# Substitutions in an antibody Fv against HPr

A protein surface that mixes charged, polar and hydrophobic groups poses a chemical problem: a binder must cover the nonpolar parts while compensating any polar group it strips of water. Here the surface belongs to the bacterial phosphocarrier protein HPr, and the binder is an antibody Fv.

Target sequence: MIETKIKIINKLGLHARASAKFVSTTSRFQSHIEVIKDSQTVNGKSIMGVMMLAANKGCELTLRIEGPDEVEMEKAVVDLINNCFGEPE

Starting Fv: VH: EVQLVQSGAEVKKPGESLKISCKGSGYDFEYYSIGWVRQMPGKGLEWMGIIWIFFDITIYSPSFQGQVTISADKSITTAYLQWSSLKASDTAMYYCARLPLYFNPDSLHWGQGTLVTVSS VL: DIVMTQTPLSSPVTLGQPASISCRSSQSVKTFSGNTYFYWLQQRPGQPPRLLIYEASKRVSGVPDRFSGSGAGTDFTLKISRVEAEDVGVYYCMQIMRFPYTFGGGTKVEIK

Backbone model:
Amino acid sequence: MIETKIKIINKLGLHARASAKFVSTTSRFQSHIEVIKDSQTVNGKSIMGVMMLAANKGCELTLRIEGPDEVEMEKAVVDLINNCFGEPE
Amino acid sequence: EVQLVQSGAEVKKPGESLKISCKGSGYDFEYYSIGWVRQMPGKGLEWMGIIWIFFDITIYSPSFQGQVTISADKSITTAYLQWSSLKASDTAMYYCARLPLYFNPDSLHWGQGTLVTVSS
Amino acid sequence: DIVMTQTPLSSPVTLGQPASISCRSSQSVKTFSGNTYFYWLQQRPGQPPRLLIYEASKRVSGVPDRFSGSGAGTDFTLKISRVEAEDVGVYYCMQIMRFPYTFGGGTKVEIK
């Protein structure tokens, strides 16, 4: 199991388009992922779950990843977030 | 229907190179990972390595690291297993397999196998 | 590495009688979230492997109900309630919980 803390850095945070890219990325792996904001935990493969976090710029998230490809999933998700979900800002 | 069609049987000599193929059809090829499995004559099954095609990520079981190269060509929906210098101990049946995903855990599919014979 | 220890090595069975195959993993094959990455495969003579059971106990569509999987933690069992001629082959347990993914050594089922 991997637990990773990461900060949202894109201007709009986990809005609908960013959340869709997040779920599209996580869905290509076998591993389970939970996204934790404060005391709220959601399934990181659920678009509705991820959007309900309402994570804004500057929020710290905890990613809890467990499964066969957890290392590869973490890398892909961390890269996506640190690249602002492919947004210019 | 999901199909994984492998290249035909090979007869080779030690020191020769070889690249065998696994062509996927009936599904979104990039969406799934592909693994390679070896079965030595009269022996069990062993995972060699896995490729996540969309992300271009490849991992190898420790005993196969540096021994083979796993790759894919998305444009022709084909995965490859390659040796730069074959050994007699590489004589085996080689299978490709499409690994399952979280939402479809019963979706393990196998190619028909490629027999590789390496002898002097 | 997760070691999969499979017994027996060979299971000669009278046609129509039951067979039972055991597999023990050296570590848990279940995630914190409850997903079980344990599989049973069948390999008939001269054929590629075929998935029979996923998540330790769930039959793949088209697999006869005479095949059943059970177990939890590290101890798993495949049962064939009434062995038929087409069931001849080698059965493997497999884990994909942690890379490198590993198989058991195989159990040959044959009609005596």

All structures and binding outcomes below are computed rather than measured. Each mutant is compared with the template, the best design so far. Fv residues are marked heavy-chain or light-chain and numbered sequentially along each chain; unmarked residues belong to HPr.

## Heavy-chain W52Y+I59R

The starting Fv has no reliable modelled pose, so these CDR-H2 residues have no assignable contacts. The pair of substitutions is predicted to reduce affinity. The mutant also lacks a reliable pose, leaving the cause open.

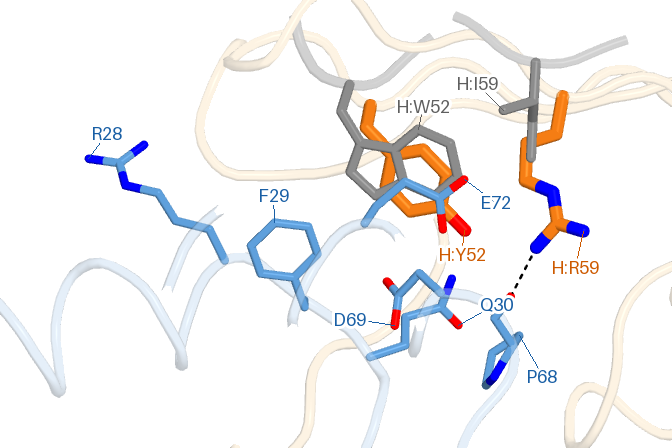
Heavy-chain W52Y+I59R near F29, D69 and E72, with old side chains gray, new ones orange and HPr residues blue. Each close-up shows one of several predicted models, with close polar atoms joined by dashes; the discussion ignores those that don't recur across predictions.

## Heavy-chain Y31T+Y102L

Two tyrosines with unknown contacts, in CDR-H1 and CDR-H3, give way to smaller residues. This mutant is expected to bind less tightly than the template, again without a pose to explain why.

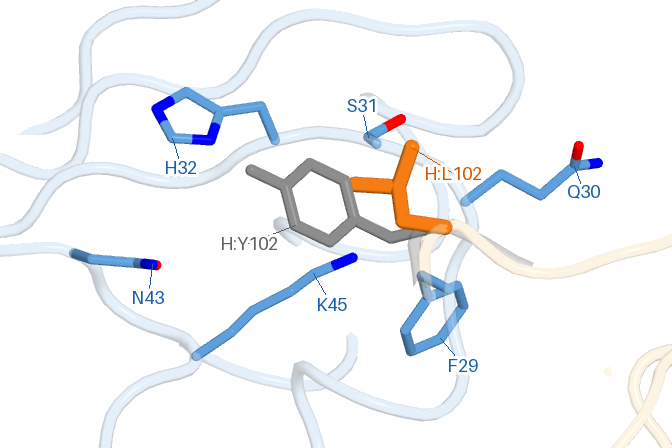
Heavy-chain Y102L near F29, Q30, H32 and K45.

## Heavy-chain I57Y+F103Y

Tyrosine replaces a CDR-H2 isoleucine and a CDR-H3 phenylalanine, neither with known partners. The prediction is a far better binder, which becomes the template.

A defined pose now appears. Heavy-chain Y57 lies against K75 and A76 and hydrogen-bonds to D79, while heavy-chain Y103 meets K45 and hydrogen-bonds to N43. A ring with a hydroxyl plausibly suits such partly polar surroundings, although neither substitution can be credited alone.

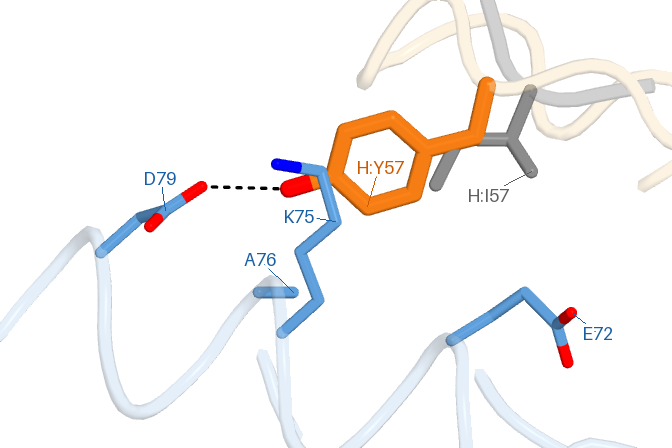
Heavy-chain I57Y near E72, K75, A76 and D79.

## Heavy-chain I59K+P100S

Heavy-chain I59 rests on E72, and heavy-chain P100 grazes Q30. If both are replaced, binding is predicted to weaken greatly. The pose becomes uncertain, so any attraction between lysine and E72 apparently fails to offset lost packing or loop rigidity.

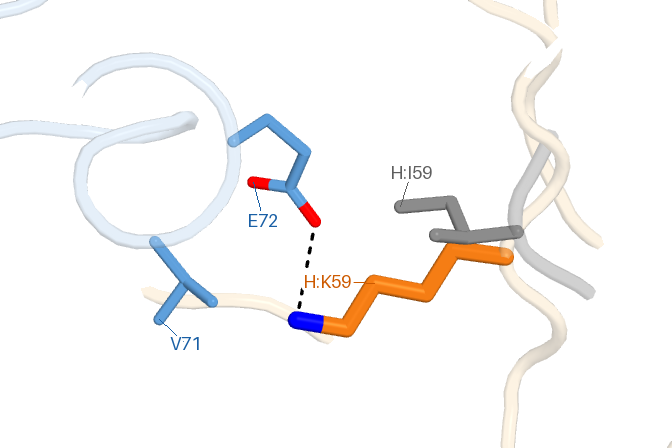
Heavy-chain I59K near V71 and E72.

## Heavy-chain F54Q + light-chain Y101W

Heavy-chain F54 lies against R28, while light-chain Y101 covers P68 and hydrogen-bonds to its backbone. The mutant behaves in the model as a severely compromised binder, with no dependable pose. Losing either the phenyl ring or the tyrosine hydroxyl could be responsible.

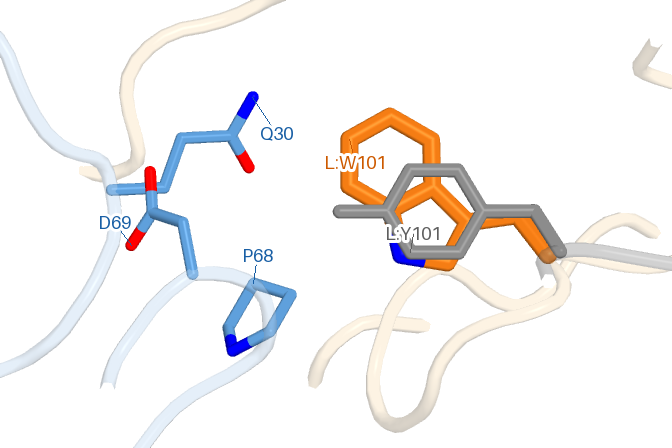
Light-chain Y101W near Q30, P68 and D69.

## Heavy-chain F55M

This CDR-H2 phenylalanine touches T25, R28, F29 and A76. Methionine yields a binder predicted to grip more firmly, and is carried forward.

Heavy-chain M55 contacts F29, K75 and A76. Elsewhere, heavy-chain F54 gains contact with F29, and light-chain S33 gains a hydrogen bond to E66. A flexible hydrophobic side chain may fit between the helical segments more easily and let its neighbours settle.

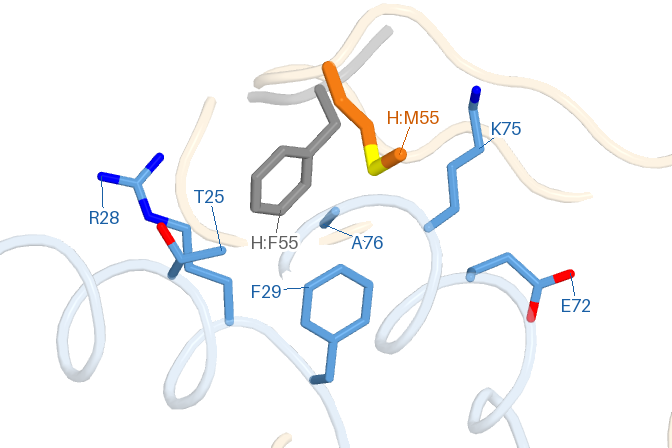
Heavy-chain F55M near T25, R28, F29, K75 and A76.

## Heavy-chain W52E + light-chain I96N

Heavy-chain W52 spans F29, D69 and E72, while light-chain I96 brushes Q30 and P68. These substitutions are predicted to reduce affinity sharply, and no reliable pose remains. A carboxylate beside two acidic residues is a likely liability, though its effect is not isolated.

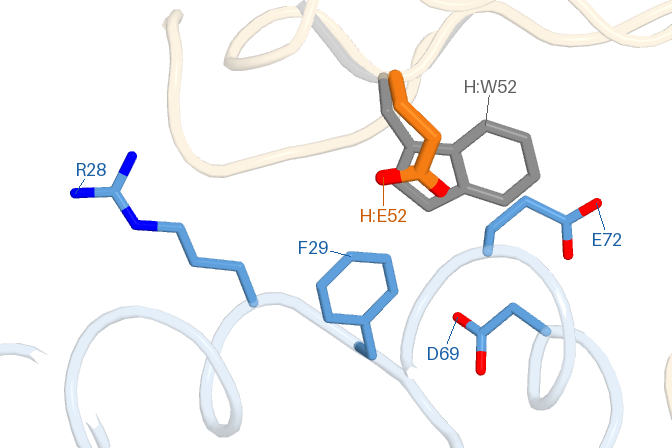
Heavy-chain W52E, laid onto the template's pose, near F29, D69 and E72.

## Heavy-chain W52Y + light-chain T31N

The same tryptophan now becomes tyrosine, and light-chain T31, which contacts E66, becomes asparagine. The mutant is expected to bind about as tightly as the template, which is retained.

Heavy-chain Y52 keeps contact with F29 and D69 and hydrogen-bonds to the latter, while light-chain N31 only skims H32 and E66. Packing appears elsewhere at M1, Q30 and S46 but is lost between heavy-chain Y31 and S27, and between heavy-chain M55 and both K75 and A76. Gains and losses may cancel.

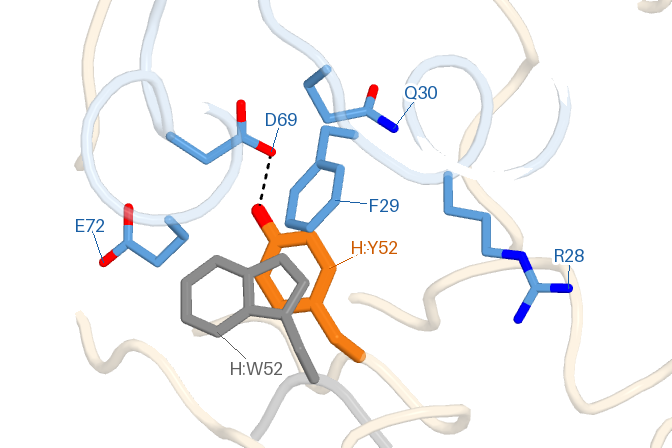
Heavy-chain W52Y near F29, D69 and E72.

## Heavy-chain Y103E + light-chain F38L

Heavy-chain Y103 engages N43 and K45, whereas light-chain F38 has no persistent HPr contact. The computed result is a better binder, and both substitutions enter the template.

Heavy-chain E103 only grazes K45, light-chain L38 still lacks a steady contact, and heavy-chain P100 settles against Q30. Attraction to the lysine or a shift in loop support could contribute, but the contacts do not clearly explain the gain.

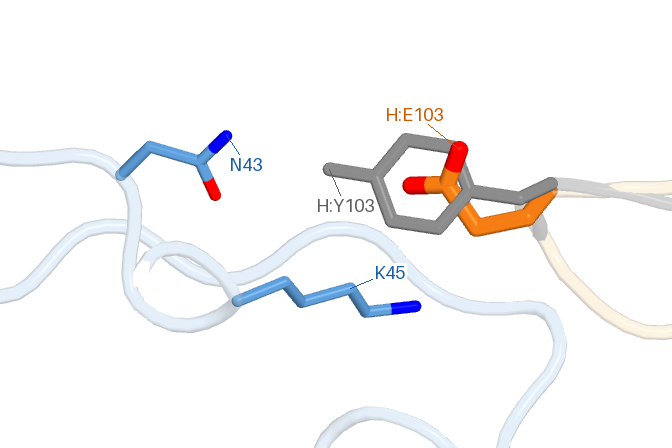
Heavy-chain Y103E near N43 and K45.

## Heavy-chain I59V + light-chain Y101P

The original residues contact E72 and P68, respectively. With valine and proline introduced, binding is predicted to weaken greatly. Heavy-chain V59 still reaches E72, but light-chain P101 loses both the packing and the backbone hydrogen bond at P68, making it the likelier cause.

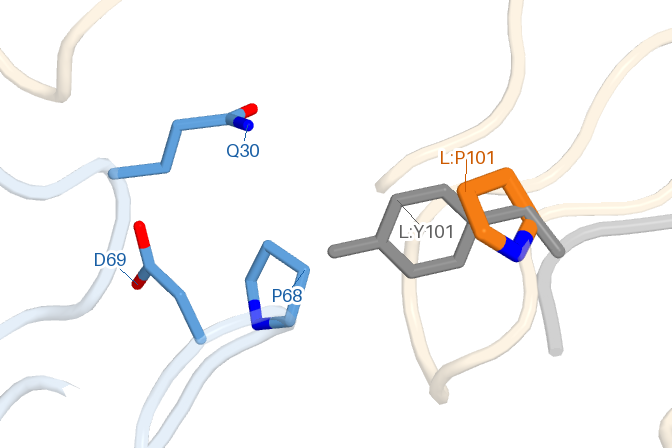
Light-chain Y101P near Q30, P68 and D69.

## Heavy-chain P100T

This CDR-H3 proline sits against Q30. The threonine mutant is modelled as a severely compromised binder without a settled pose. Proline may hold the loop in shape, which would also fit the earlier mutant carrying serine here.

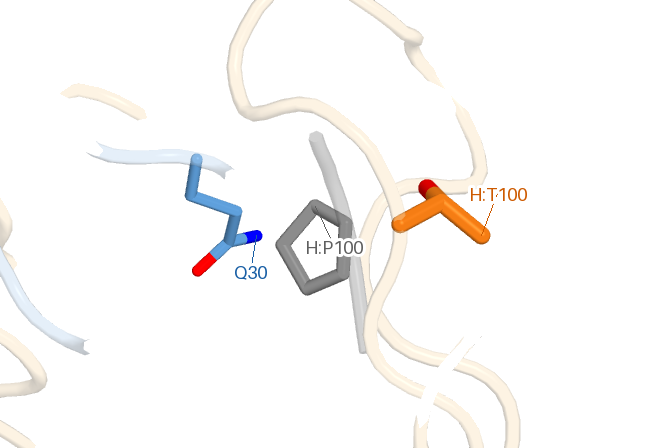
Heavy-chain P100T beside Q30.

## Heavy-chain Y57F

This tyrosine now lies along E72 and K75. Removing its hydroxyl yields a binder predicted to grip less firmly. Phenylalanine keeps both contacts, so the difference may reflect a preference for a polar ring tip on this charged helix.

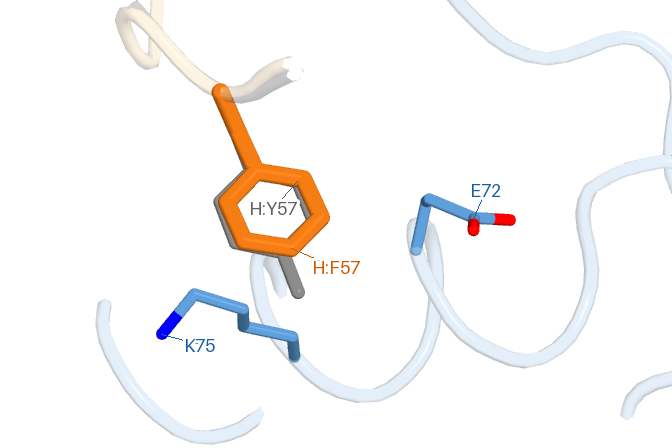
Heavy-chain Y57F near E72 and K75.

## Heavy-chain E103P

The glutamate makes only glancing contact with K45. Proline is predicted to reduce affinity sharply.

It makes no steady contact itself, and neighbouring heavy-chain Y102 loses its backbone hydrogen bond with F29 and its packing against Q30. Heavy-chain Y31 trades packing at S27 for a hydrogen bond, and light-chain F32 reaches M1. Proline probably distorts a backbone that accommodates tyrosine or glutamate.

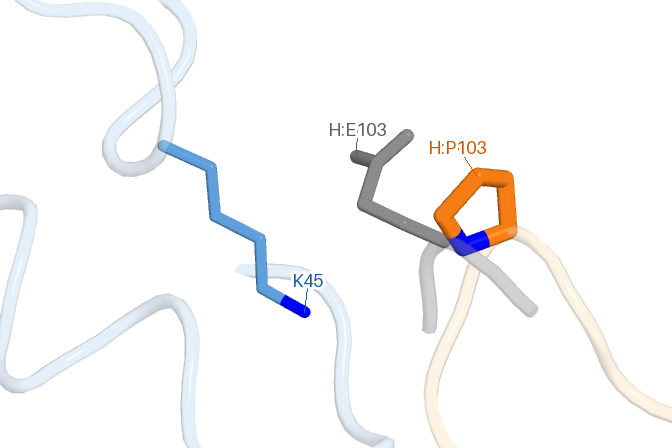
Heavy-chain E103P beside K45.

## Heavy-chain F54Q

The phenyl ring covers T25, R28 and F29. With glutamine, the Fv is expected to bind far less tightly and cannot be placed reliably. An amide is probably a poor substitute for a ring against phenylalanine and the long arginine side chain.

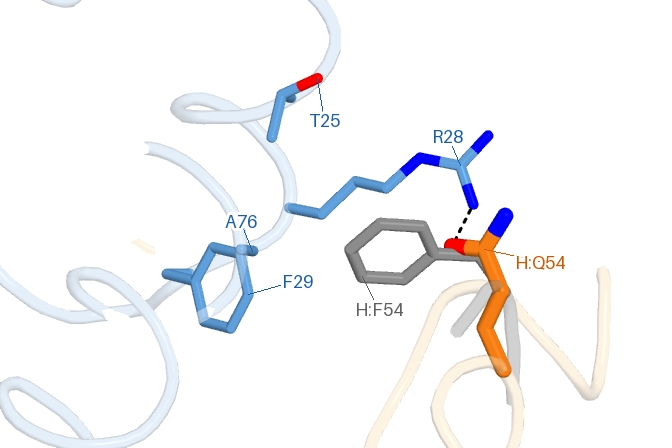
Heavy-chain F54Q near T25, R28 and F29.

## Heavy-chain F54Y+L101T

Both original residues contact R28 and F29, and the phenylalanine also meets T25. The prediction is a far worse binder with an unresolved pose. Each substitution brings a hydroxyl to a patch that seems to prefer hydrocarbon, but their effects cannot be separated.

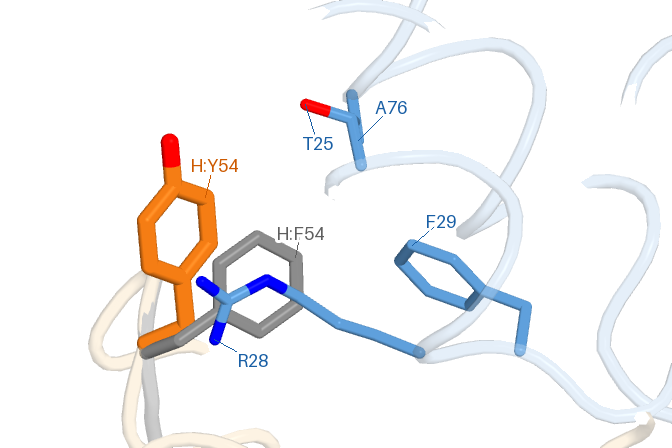
Heavy-chain F54Y near T25, R28 and F29.

## Light-chain Y37I+I96Y

Light-chain Y37 rests on P68, and light-chain I96 lightly touches Q30 and P68. If their side chains are exchanged, binding is predicted to weaken.

Light-chain Y96 packs against Q30 and P68, and light-chain F32 reaches M1, but light-chain I37 disengages. Heavy-chain E30 also loses its salt bridge to R28, and heavy-chain M55 leaves F29. The relocated ring may shift the wider interface.

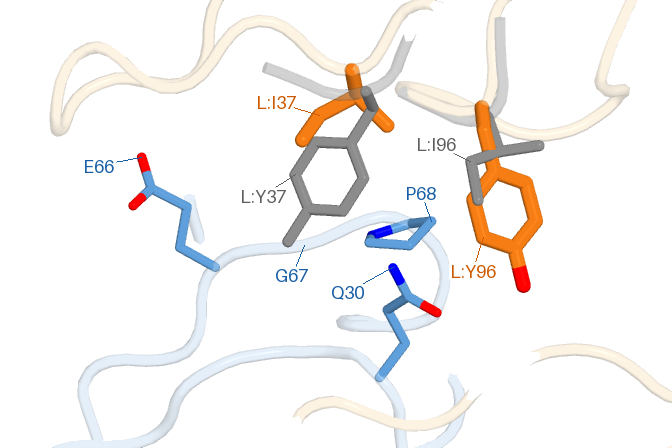
Light-chain Y37I+I96Y near Q30, E66, G67 and P68.

## Heavy-chain Y31D+W52Y

Heavy-chain Y31 covers S27 and R28, and heavy-chain W52 spans F29, D69 and E72. The mutant behaves computationally as a severely compromised binder.

Heavy-chain Y52 retains those partners. Heavy-chain D31 forms a salt bridge with R28, but heavy-chain E30 loses its own, and heavy-chain Y102 leaves K45. Since heavy-chain W52Y was tolerated in another pairing, suspicion falls on the aspartate, which gives up aromatic packing merely to exchange salt bridges.

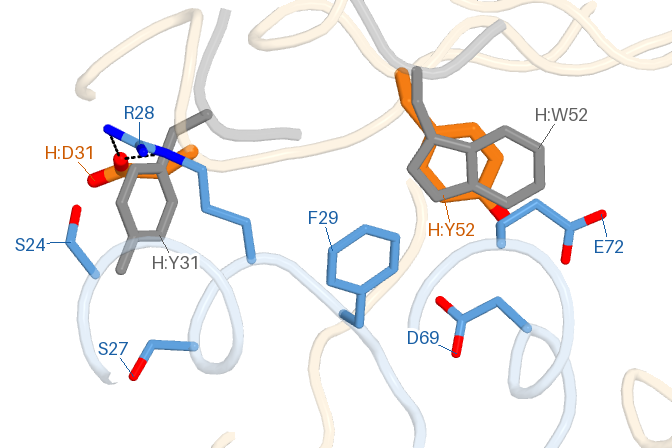
Heavy-chain Y31D+W52Y near S27, R28, F29, D69 and E72.

## Heavy-chain L99T

This CDR-H3 leucine just brushes Q30. Threonine yields a binder predicted to grip far less firmly. The light contact persists, but the salt bridge from heavy-chain E30 to R28 disappears. Local contacts explain little; leucine may support the loops from within.

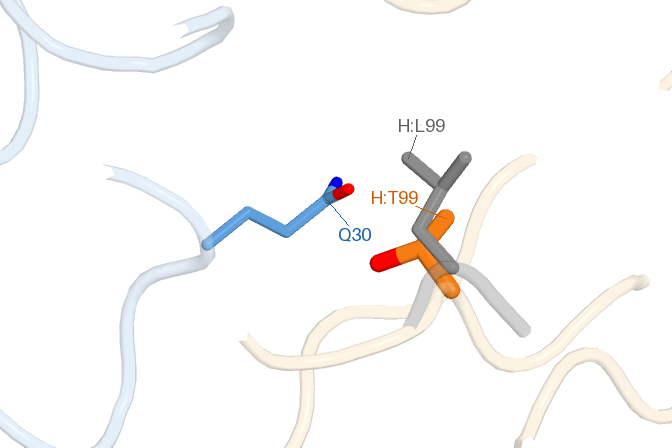
Heavy-chain L99T beside Q30.

## Heavy-chain F55M+I57Y+F103E + light-chain F38L

The best design of the series carries these substitutions relative to the start. It is predicted to bind far better and has a confidently modelled interface.

Final Fv: VH: EVQLVQSGAEVKKPGESLKISCKGSGYDFEYYSIGWVRQMPGKGLEWMGIIWIFMDYTIYSPSFQGQVTISADKSITTAYLQWSSLKASDTAMYYCARLPLYENPDSLHWGQGTLVTVSS VL: DIVMTQTPLSSPVTLGQPASISCRSSQSVKTFSGNTYLYWLQQRPGQPPRLLIYEASKRVSGVPDRFSGSGAGTDFTLKISRVEAEDVGVYYCMQIMRFPYTFGGGTKVEIK

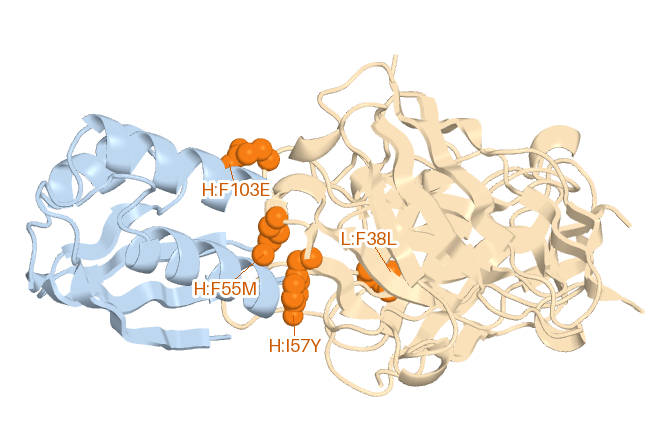
The final complex, with HPr pale blue, the Fv pale orange and side chains that differ from the start as orange spheres.

## What HPr asks of a binder

The predictions favor hydrophobic cover around R28 and F29: an aromatic ring at heavy-chain position 52, nonpolar heavy-chain F54 and L101, and flexible heavy-chain M55. At the rim, heavy-chain E30 pairs with R28, heavy-chain Y31 covers S27 and R28, and heavy-chain Y57 and I59 lie along the helix bearing E72, with tyrosine preferred to phenylalanine at the former.

They also favor hydrogen bonds to HPr's backbone, from heavy-chain Y102 to F29 and from light-chain Y101 to P68. Light-chain residues 31 to 33 hold E66, and light-chain Y37 adds a ring against P68.

The models argue against adding polar groups to the hydrophobic centre, or trading aromatic contacts for acidic side chains. They also caution against disturbing CDR-H3, where heavy-chain L99 and P100 are best retained and proline is best avoided at heavy-chain position 103. Even residues that scarcely touch HPr can matter greatly to predicted binding.